# Reshaping an antibody against a Ferrovibrio PAS domain-containing protein

Our starting design was an antibody Fv with both its heavy chain (HC) and light chain (LC) set against a PAS domain-containing protein from Ferrovibrio sp. Every structure and binding change here came from computer modelling, not measurement.

Target sequence, possibly a single domain: MKLEKPILQQLQAYWEDKRGDRPYPGREDIDPLELRFIIGHLILVDIEPTPLRFRYRLFGTAIAQRQGFDMTGKYLDQHPWPDLAEMARQTYCEVMATSKPTLIRRHGLVSDGYVDHQSLILPLGHSQVDMIMAGVAFTPAAERHLS

Starting Fv: VH: EVKLHQSGAELVNPGASVKISCKAPGYTSKHSSTEWVKQRPGHGLEWIGEILPKSGLTNYNEKFKDKATFTADTSSNTAYMQLSSLTSDDSAVYYCAKSSLVYWGQGTTVTVSS VL: DIELTQSPSSMYASLGERVTITCKASQDINDFLNWFQQKPGKSPKTLIYHADKLVDGVPSRFSGSGSGQDYSLIISSLEFEDMGIYYCLQLYDEKVTFGGGTKLELK

The predicted pose of the binder on its target:
């Protein structure tokens, strides 16, 4: 799977710059003053270890508008859509296990068109992954009518 | 006091274009967008949009997408905003800002003769 | 658009007085709020970013507080140099929006 969206390419470049030689950057390496370029398309998730829970620290407004709900301040297990929540949980667990970026692409037909999005899921932490930083980019339905 | 340096005031005819520069100090973050803001008496402050200089990524306020064009020159640490097809409504002070609007330029006054 | 409503629109205060200016957002903005001061004929000067973080070089009499939709700028002891117009702005959305301003005048 190829990273196609420019804002996600920039997010990956940012993450690579911040980690240097480490497997991933720490949360203190991420400066919110530098994330304006992606703020509406950014998700930050705190990982709580015992019991394992995922809490949304940030849920970008463009994502919230598309999904119809804002998860900021809420736990993944409070998500109103169980199938989406299970997919997200599996993805976050995969990133925790691999300590590597994960790229996800989804397609869907909605009432007024065809929706495509990419999600770049990035680990943050020190000795273990303790936070997820994700970017979500959408392709408008009109741009997808010929594929 | 950290300041962005903008180009000087402009007096221009209706229908013309103007290009405003915004030079950042070399120590500002390479990951920081340059933001552009318009201020007129009685109209408050309006966000025009942003450019991320390294990648050239832009995001425009829909109101200004046909008025403003952003460019950047990373070798000189300078961002530009071109305003086109100027009218009296474009007479304003224009600011650049960086680091999520924490650092501001001194402003550039554009006056469109009526 | 995320609307910001500042209160009061203007006020008079005495030297040494504690001043509180408020900014209410039309939705939760998750602490993505800056406060800046603008004096007549001058450029904006940021005082507070991310709701409560003081910009280096800004006097410690300035502080920010709040969360969710409700934010405040506090001047613990007003000084002559603090007169001017104070604005909030939000950057939680891709589109930045600004409060209407609070004009602070010496009594």
């Amino acid at each position: 799977m190829k990273l196609e969206k420019p804002i996600l390419q920039q997010l990956q470049a940012y993450w690579e710059d911040k980690r240097g030689d480490r497997p991933y950057p720490g949360r203190e390496d991420i400066d919110p003053l530098e994330l304006r370029f992606i703020i509406g398309h950014l998700i930050l998730v705190d990982i709580e270890p015992t019991p394992l829970r995922f809490r949304y620290r940030l849920f970008g407004t463009a994502i919230a508008q598309r999904q119809g709900f804002d998860m900021t301040g809420k736990y993944l297990d409070q998500h109103p859509w169980p199938d989406l929540a299970e997919m997200a949980r599996q993805t976050y667990c995969e990133v925790m296990a691999t300590s590597k970026p994960t790229l996800i692409r989804r397609h869907g037909l909605v009432s007024d068109g065809y929706v495509d999005h990419q999600s770049l899921i990035l680990p943050l932490g020190h000795s273990q992954v303790d936070m997820i930083m994700a970017g979500v980019a959408f392709t408008p339905a009109a741009e997808r009518h010929l594929s | 006091e950290v300041k962005l340096h903008q180009s000087g005031a402009e007096l221009v005819n209706p229908g013309a274009s103007v290009k405003i520069s915004c030079k950042a100090p070399g120590y500002t973050s390479k990951h920081s967008s340059t933001e552009w803001v318009k201020q007129r008496p009685g109209h408050g402050l309006e966000w025009i949009g942003e450019i991320l200089p390294k990648s050239g990524l832009t995001n425009y306020n829909e109101k200004f997408k046909d008025k403003a064009t952003f460019t950047a020159d990373t070798s000189s640490n300078t961002a530009y905003m071109q305003l086109s097809s100027l009218t009296s409504d474009d007479s304003a002070v224009y600011y650049c800002a960086k680091s999520s609007l924490v650092y501001w330029g001194q402003g550039t006054t554009v006056t469109v003769s009526s | 658009d995320i609307e910001l409503t500042q209160s009061p629109s203007s006020m008079y205060a005495s030297l040494g007085e504690r001043v509180t200016i408020t900014c209410k957002a039309s939705q939760d903005i998750n602490d993505f709020l800056n406060w800046f001061q603008q004096k007549p004929g001058k450029s904006p000067k940021t005082l507070i970013y991310h709701a409560d973080k003081l910009v280096d070089g800004v006097p410690s009499r300035f502080s920010g507080s709040g969360s969710g939709q409700d934010y405040s700028l506090i001047i613990s002891s007003l000084e002559f140099e603090d007169m001017g117009i104070y604005y909030c702005l939000q950057l939680y959305d891709e589109k930045v929006t600004f409060g209407g301003g609070t004009k602070l005048e010496l009594k």

Numbering runs sequentially along each chain. The HC lay against the target's helix around Q10 and D17 and reached the loop carrying L33 to F37. The LC shared that loop and extended to target L58 and T61. Between the chains sat target R36, forming salt bridges with HC E35 and E50. Each variant was made from the current lead, initially this design, and compared with it.

## HC L to F at position 52

We began in CDR-H2, where L to F at position 52 was predicted to diminish binding sharply. Leucine had rested against target Q10 and F37. With phenylalanine, no reliable bound arrangement emerged, so crowding by the rigid ring could only be a guess.

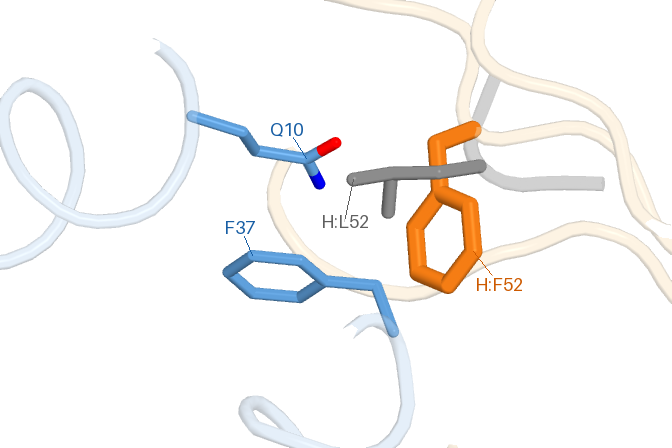
HC L to F at position 52 beside target Q10 and F37, with the old side chain gray, the new one orange and target residues blue. Throughout, dashed lines are the polar contacts of just the one model drawn; some don't hold up in repeat predictions, and the text doesn't count them.

## HC E to Q at position 35, LC L to D at position 91

Pairing HC E to Q at position 35 with LC L to D at position 91 left predicted binding about level. Neutral glutamine gave up the salt bridge to target R36, while aspartate stayed against that arginine and hydrogen-bonded to it through its own backbone. HC S100 also lost its bond to target L33. Gains and losses may have cancelled, and neither substitution was kept.

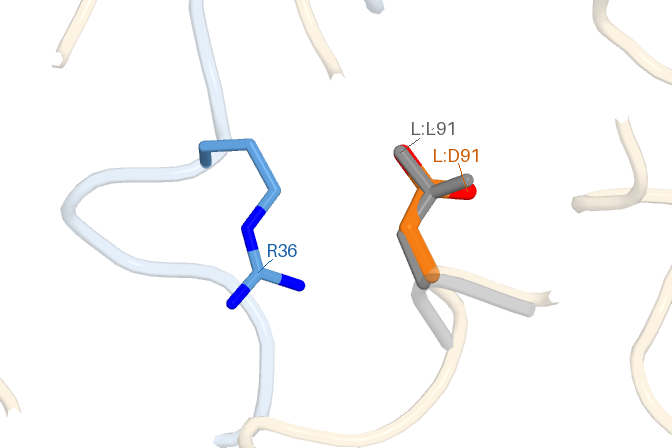
LC L to D at position 91, with target R36.

## HC H to V at position 31

In CDR-H1, H to V at position 31 underperformed in silico. Histidine had touched target Y14, D17 and E34 and hydrogen-bonded to D17. Valine retained only E34, presumably because a short, nonpolar side chain could neither span that surface nor supply the bond.

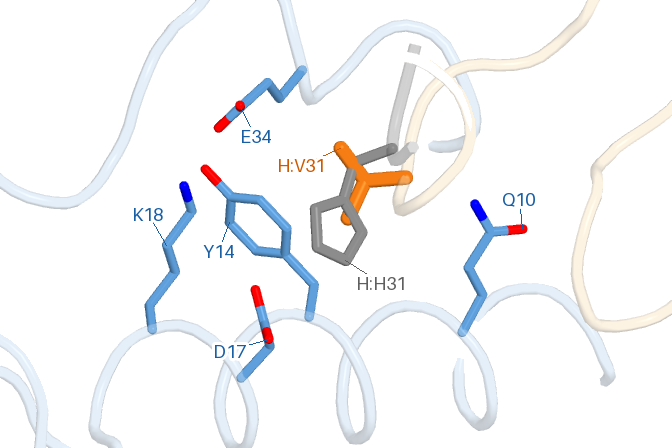
HC H to V at position 31, with target Q10, Y14, D17, K18 and E34.

## HC L to N at position 52

The substitution of L to N at position 52 was predicted to boost binding, and this variant became the current lead. Leucine's contacts with target Q10 and F37 gave way to a hydrogen bond with Q10. Amides pair readily with each other, and alongside the phenylalanine result, this suggested a site better suited to a compact polar group than to hydrophobic bulk.

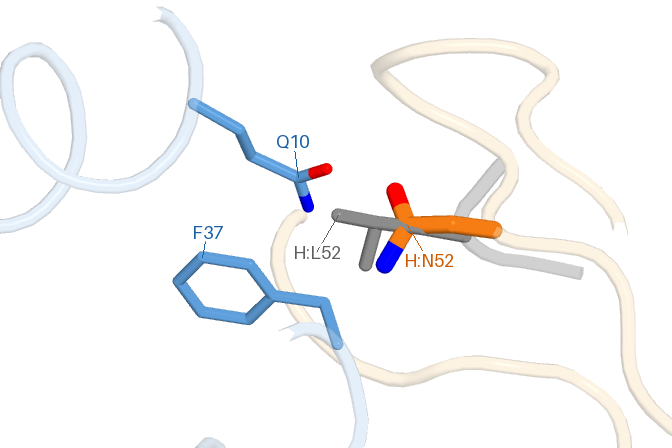
HC L to N at position 52, with target Q10 and F37.

## HC S to T at position 100

Next came S to T at position 100 in CDR-H3, which diminished predicted binding. Both residues touched target L33, but only serine hydrogen-bonded to its backbone. Threonine also has a hydroxyl, so its extra methyl perhaps turned that group out of position.

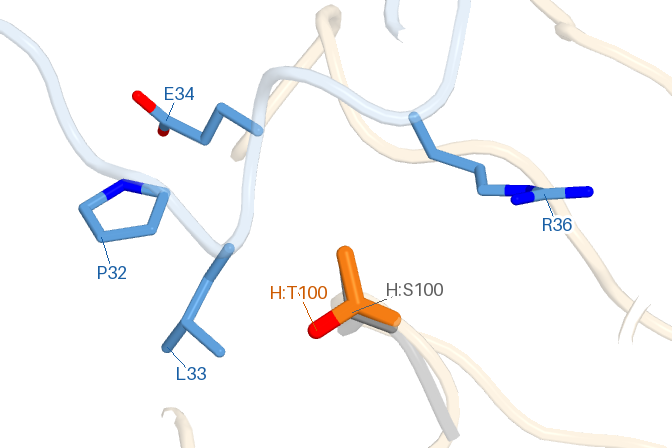
HC S to T at position 100, with target P32, L33, E34 and R36.

## HC S to L at position 33

With S to L at position 33 in CDR-H1, the variant outperformed the current lead in silico and replaced it. Serine had merely grazed target R36, whereas leucine settled against both R36 and F37. An arginine's stem and an aromatic ring both offer nonpolar surface. Covering it apparently outweighed losing the HC S55 bond to target Q10 and the HC L57 contact with target I7.

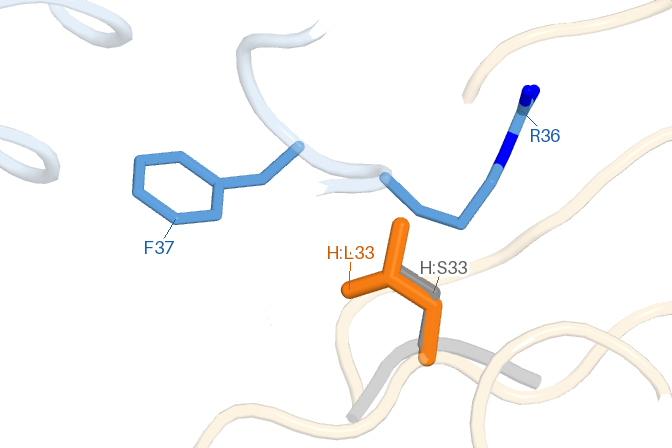
HC S to L at position 33, with target R36 and F37.

## LC Y to V at position 92

Over in CDR-L3, Y to V at position 92 underperformed badly in silico. Tyrosine had lain against target L58 and T61 and hydrogen-bonded to the backbone of F59. Valine only brushed target I39 and L58, and neighbouring LC D93 lost its bond to target T61. The long ring and its polar tip probably both mattered.

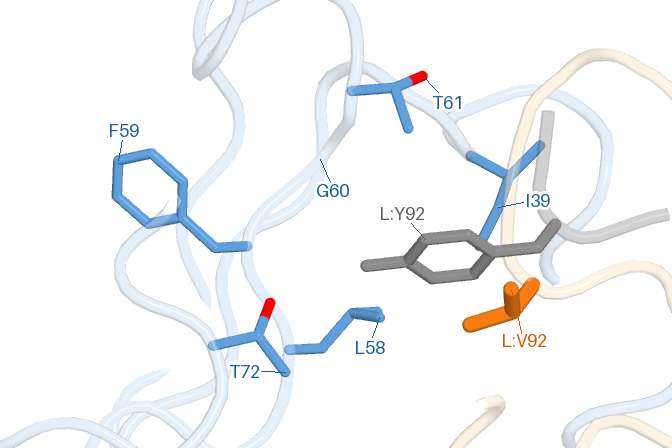
LC Y to V at position 92, with target I39, L58, F59, G60, T61 and T72.

## LC Y to I at position 49, LC Y to T at position 92

Together, Y to I at position 49 and Y to T at position 92 were predicted to diminish binding greatly. The framework isoleucine preserved the contact with target L33. Threonine touched target T61 and bonded to it through its own backbone, but lost L58 and F59. LC contacts with target P32 and R57 went too, as did the LC L91 bond to target R36. Position 92 was the likelier cause, though the pair could not be separated.

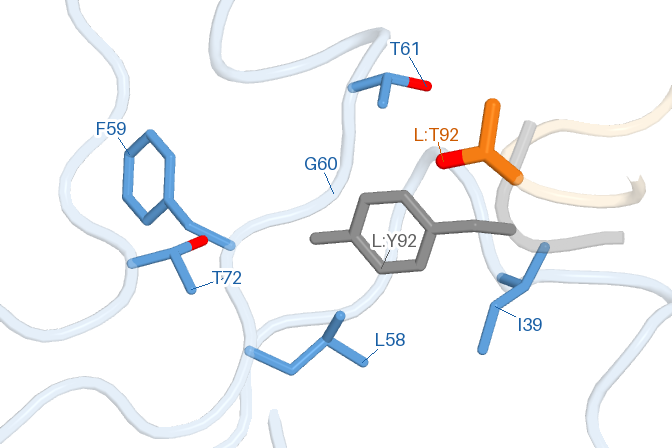
LC Y to T at position 92, with target I39, L58, F59, G60, T61 and T72.

## HC H to Y at position 31, LC E to Y at position 94

Combining HC H to Y at position 31 with LC E to Y at position 94 made little difference in silico, and the current lead stayed. The HC tyrosine reproduced histidine's contacts with target Y14, D17 and E34, including the D17 hydrogen bond. Position 94 still bonded to target R36 through its own backbone, which need not depend on the side chain.

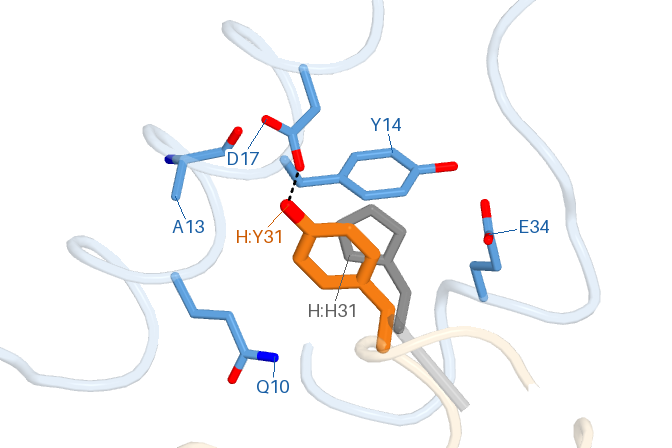
HC H to Y at position 31, with target Q10, A13, Y14, D17 and E34.

## LC Y to N at position 92

Predicted binding diminished with Y to N at position 92. Asparagine only skimmed target I39, G40, L58 and T61, and the bond to the F59 backbone disappeared. LC E94 gained a bond to target H41, while LC N30 lost its bond to target R57. Polarity without tyrosine's reach seemed insufficient.

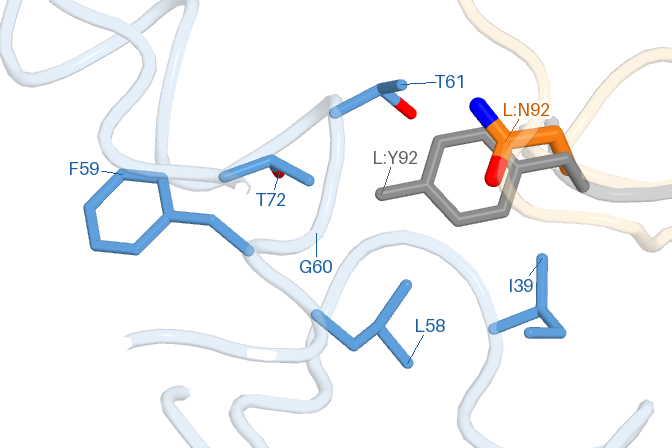
LC Y to N at position 92, with target I39, L58, F59, G60, T61 and T72.

## LC V to E at position 96

Further along CDR-L3, V to E at position 96 underperformed the current lead in silico. Valine had hardly met target R36, whereas glutamate lay against it and formed a salt bridge, so the contacts did not explain the result. Possibly another negative charge was costly to bury where HC E35 and E50 already served that arginine.

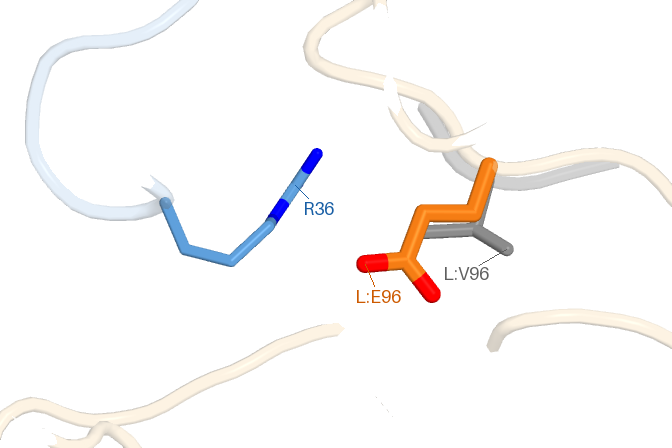
LC V to E at position 96, with target R36.

## HC S to D at position 55

Back in CDR-H2, S to D at position 55 left predicted binding essentially unchanged and was not adopted. Serine had only lightly touched target Q10, and aspartate was similarly loose against P6 and Q10. The new charge apparently found no partner there.

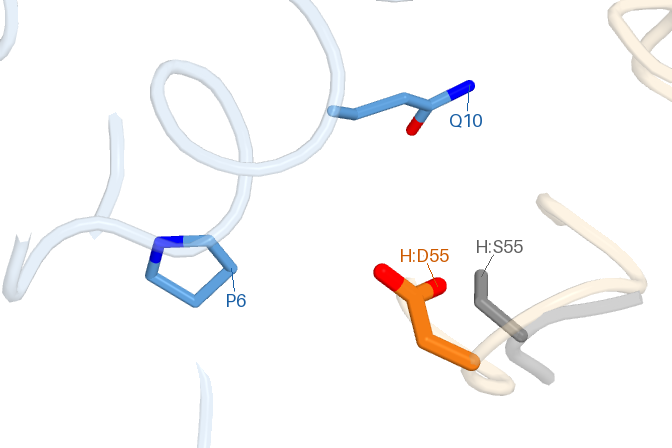
HC S to D at position 55, with target P6 and Q10.

## HC H to Y at position 31, LC Q to Y at position 27

A variant carrying HC H to Y at position 31 and LC Q to Y at position 27 was predicted to boost binding, and both substitutions entered the current lead. The HC tyrosine kept histidine's contacts, added target Q10 and hydrogen-bonded to the backbone of target A13. In CDR-L1, glutamine's faint contact with target T61 gave way to a tyrosine hydrogen bond with target D70. Longer reach plausibly helped, but neither substitution was tested alone, and HC Y31 had earlier appeared in a pair that brought no gain.

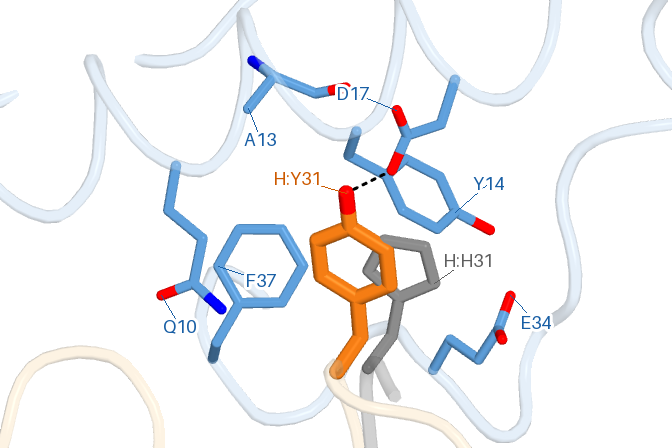
HC H to Y at position 31, with target Q10, A13, Y14, D17, E34 and F37.

## HC S to T at position 100, LC Y to R at position 27

HC S to T at position 100, now with LC Y to R at position 27, underperformed in silico. Threonine again missed the bond to the target L33 backbone. Arginine replaced the hydrogen bond to target D70 with a salt bridge, while HC S29 lost target E34 and HC Y31 lost target Q10. Since threonine had already been unfavourable alone, arginine's own effect remained unclear.

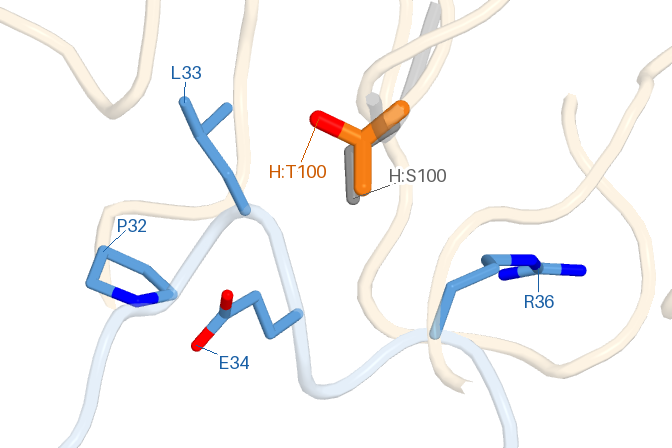
HC S to T at position 100, with target P32, L33, E34 and R36.

## LC F to V at position 32

In CDR-L1, F to V at position 32 was predicted to diminish binding. Phenylalanine had covered a hydrophobic patch formed by target L35, I39 and L58. Valine made no lasting contact with the target, most likely because it was too short.

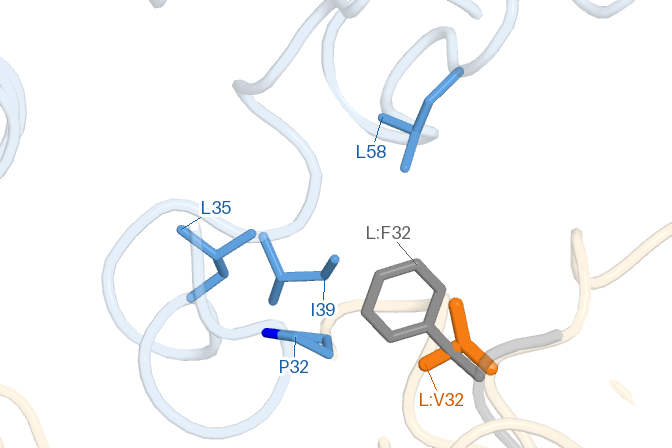
LC F to V at position 32, with target P32, L35, I39 and L58.

## LC F to I at position 32

The substitution of F to I at position 32 also underperformed in silico. Isoleucine just reached target I39 and L58 and missed L35. Taken with valine, this suggested that hydrophobicity needed the ring's length and breadth to fill the patch.

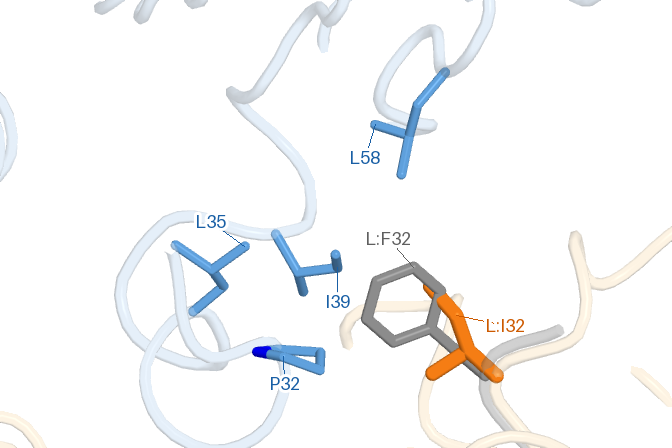
LC F to I at position 32, with target P32, L35, I39 and L58.

## What this target wants from a binder

The best design carried HC Y31, L33 and N52 with LC Y27. It far outperformed the start in silico, with a confidently modelled interface.

Final Fv: VH: EVKLHQSGAELVNPGASVKISCKAPGYTSKYSLTEWVKQRPGHGLEWIGEINPKSGLTNYNEKFKDKATFTADTSSNTAYMQLSSLTSDDSAVYYCAKSSLVYWGQGTTVTVSS VL: DIELTQSPSSMYASLGERVTITCKASYDINDFLNWFQQKPGKSPKTLIYHADKLVDGVPSRFSGSGSGQDYSLIISSLEFEDMGIYYCLQLYDEKVTFGGGTKLELK

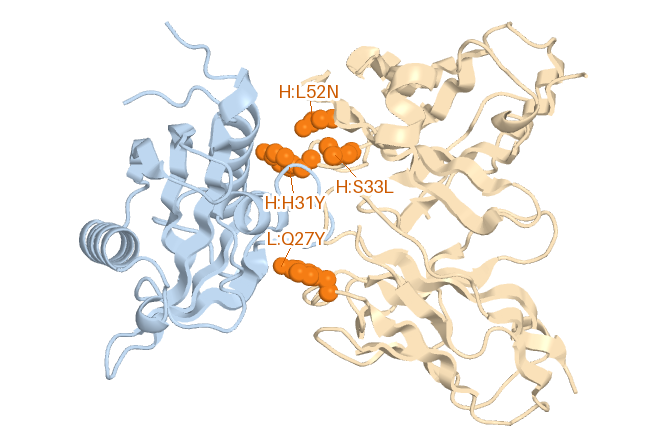
The final complex, with the target pale blue, the binder pale orange and side chains that differ from the start as orange spheres.

The predictions favored large aromatics on the LC: F32 over target L35, I39 and L58, and Y92 beside target L58 and T61, bonding to the F59 backbone. On the HC, they favored leucine at 33 against target R36 and F37, a compact amide at 52 facing target Q10, and serine at 100 bonding to the target L33 backbone. HC position 31 suited a ring able to hydrogen-bond with target D17, and tyrosine there was favored together with LC Y27 reaching target D70.

Target R36 stayed central, held by HC E35 and E50 and the CDR-L3 backbone, yet an added salt bridge from LC 96 was disfavored. The predictions also argued against bulk at HC 52, threonine at HC 100, and smaller side chains at HC 31, LC 32 and especially LC 92.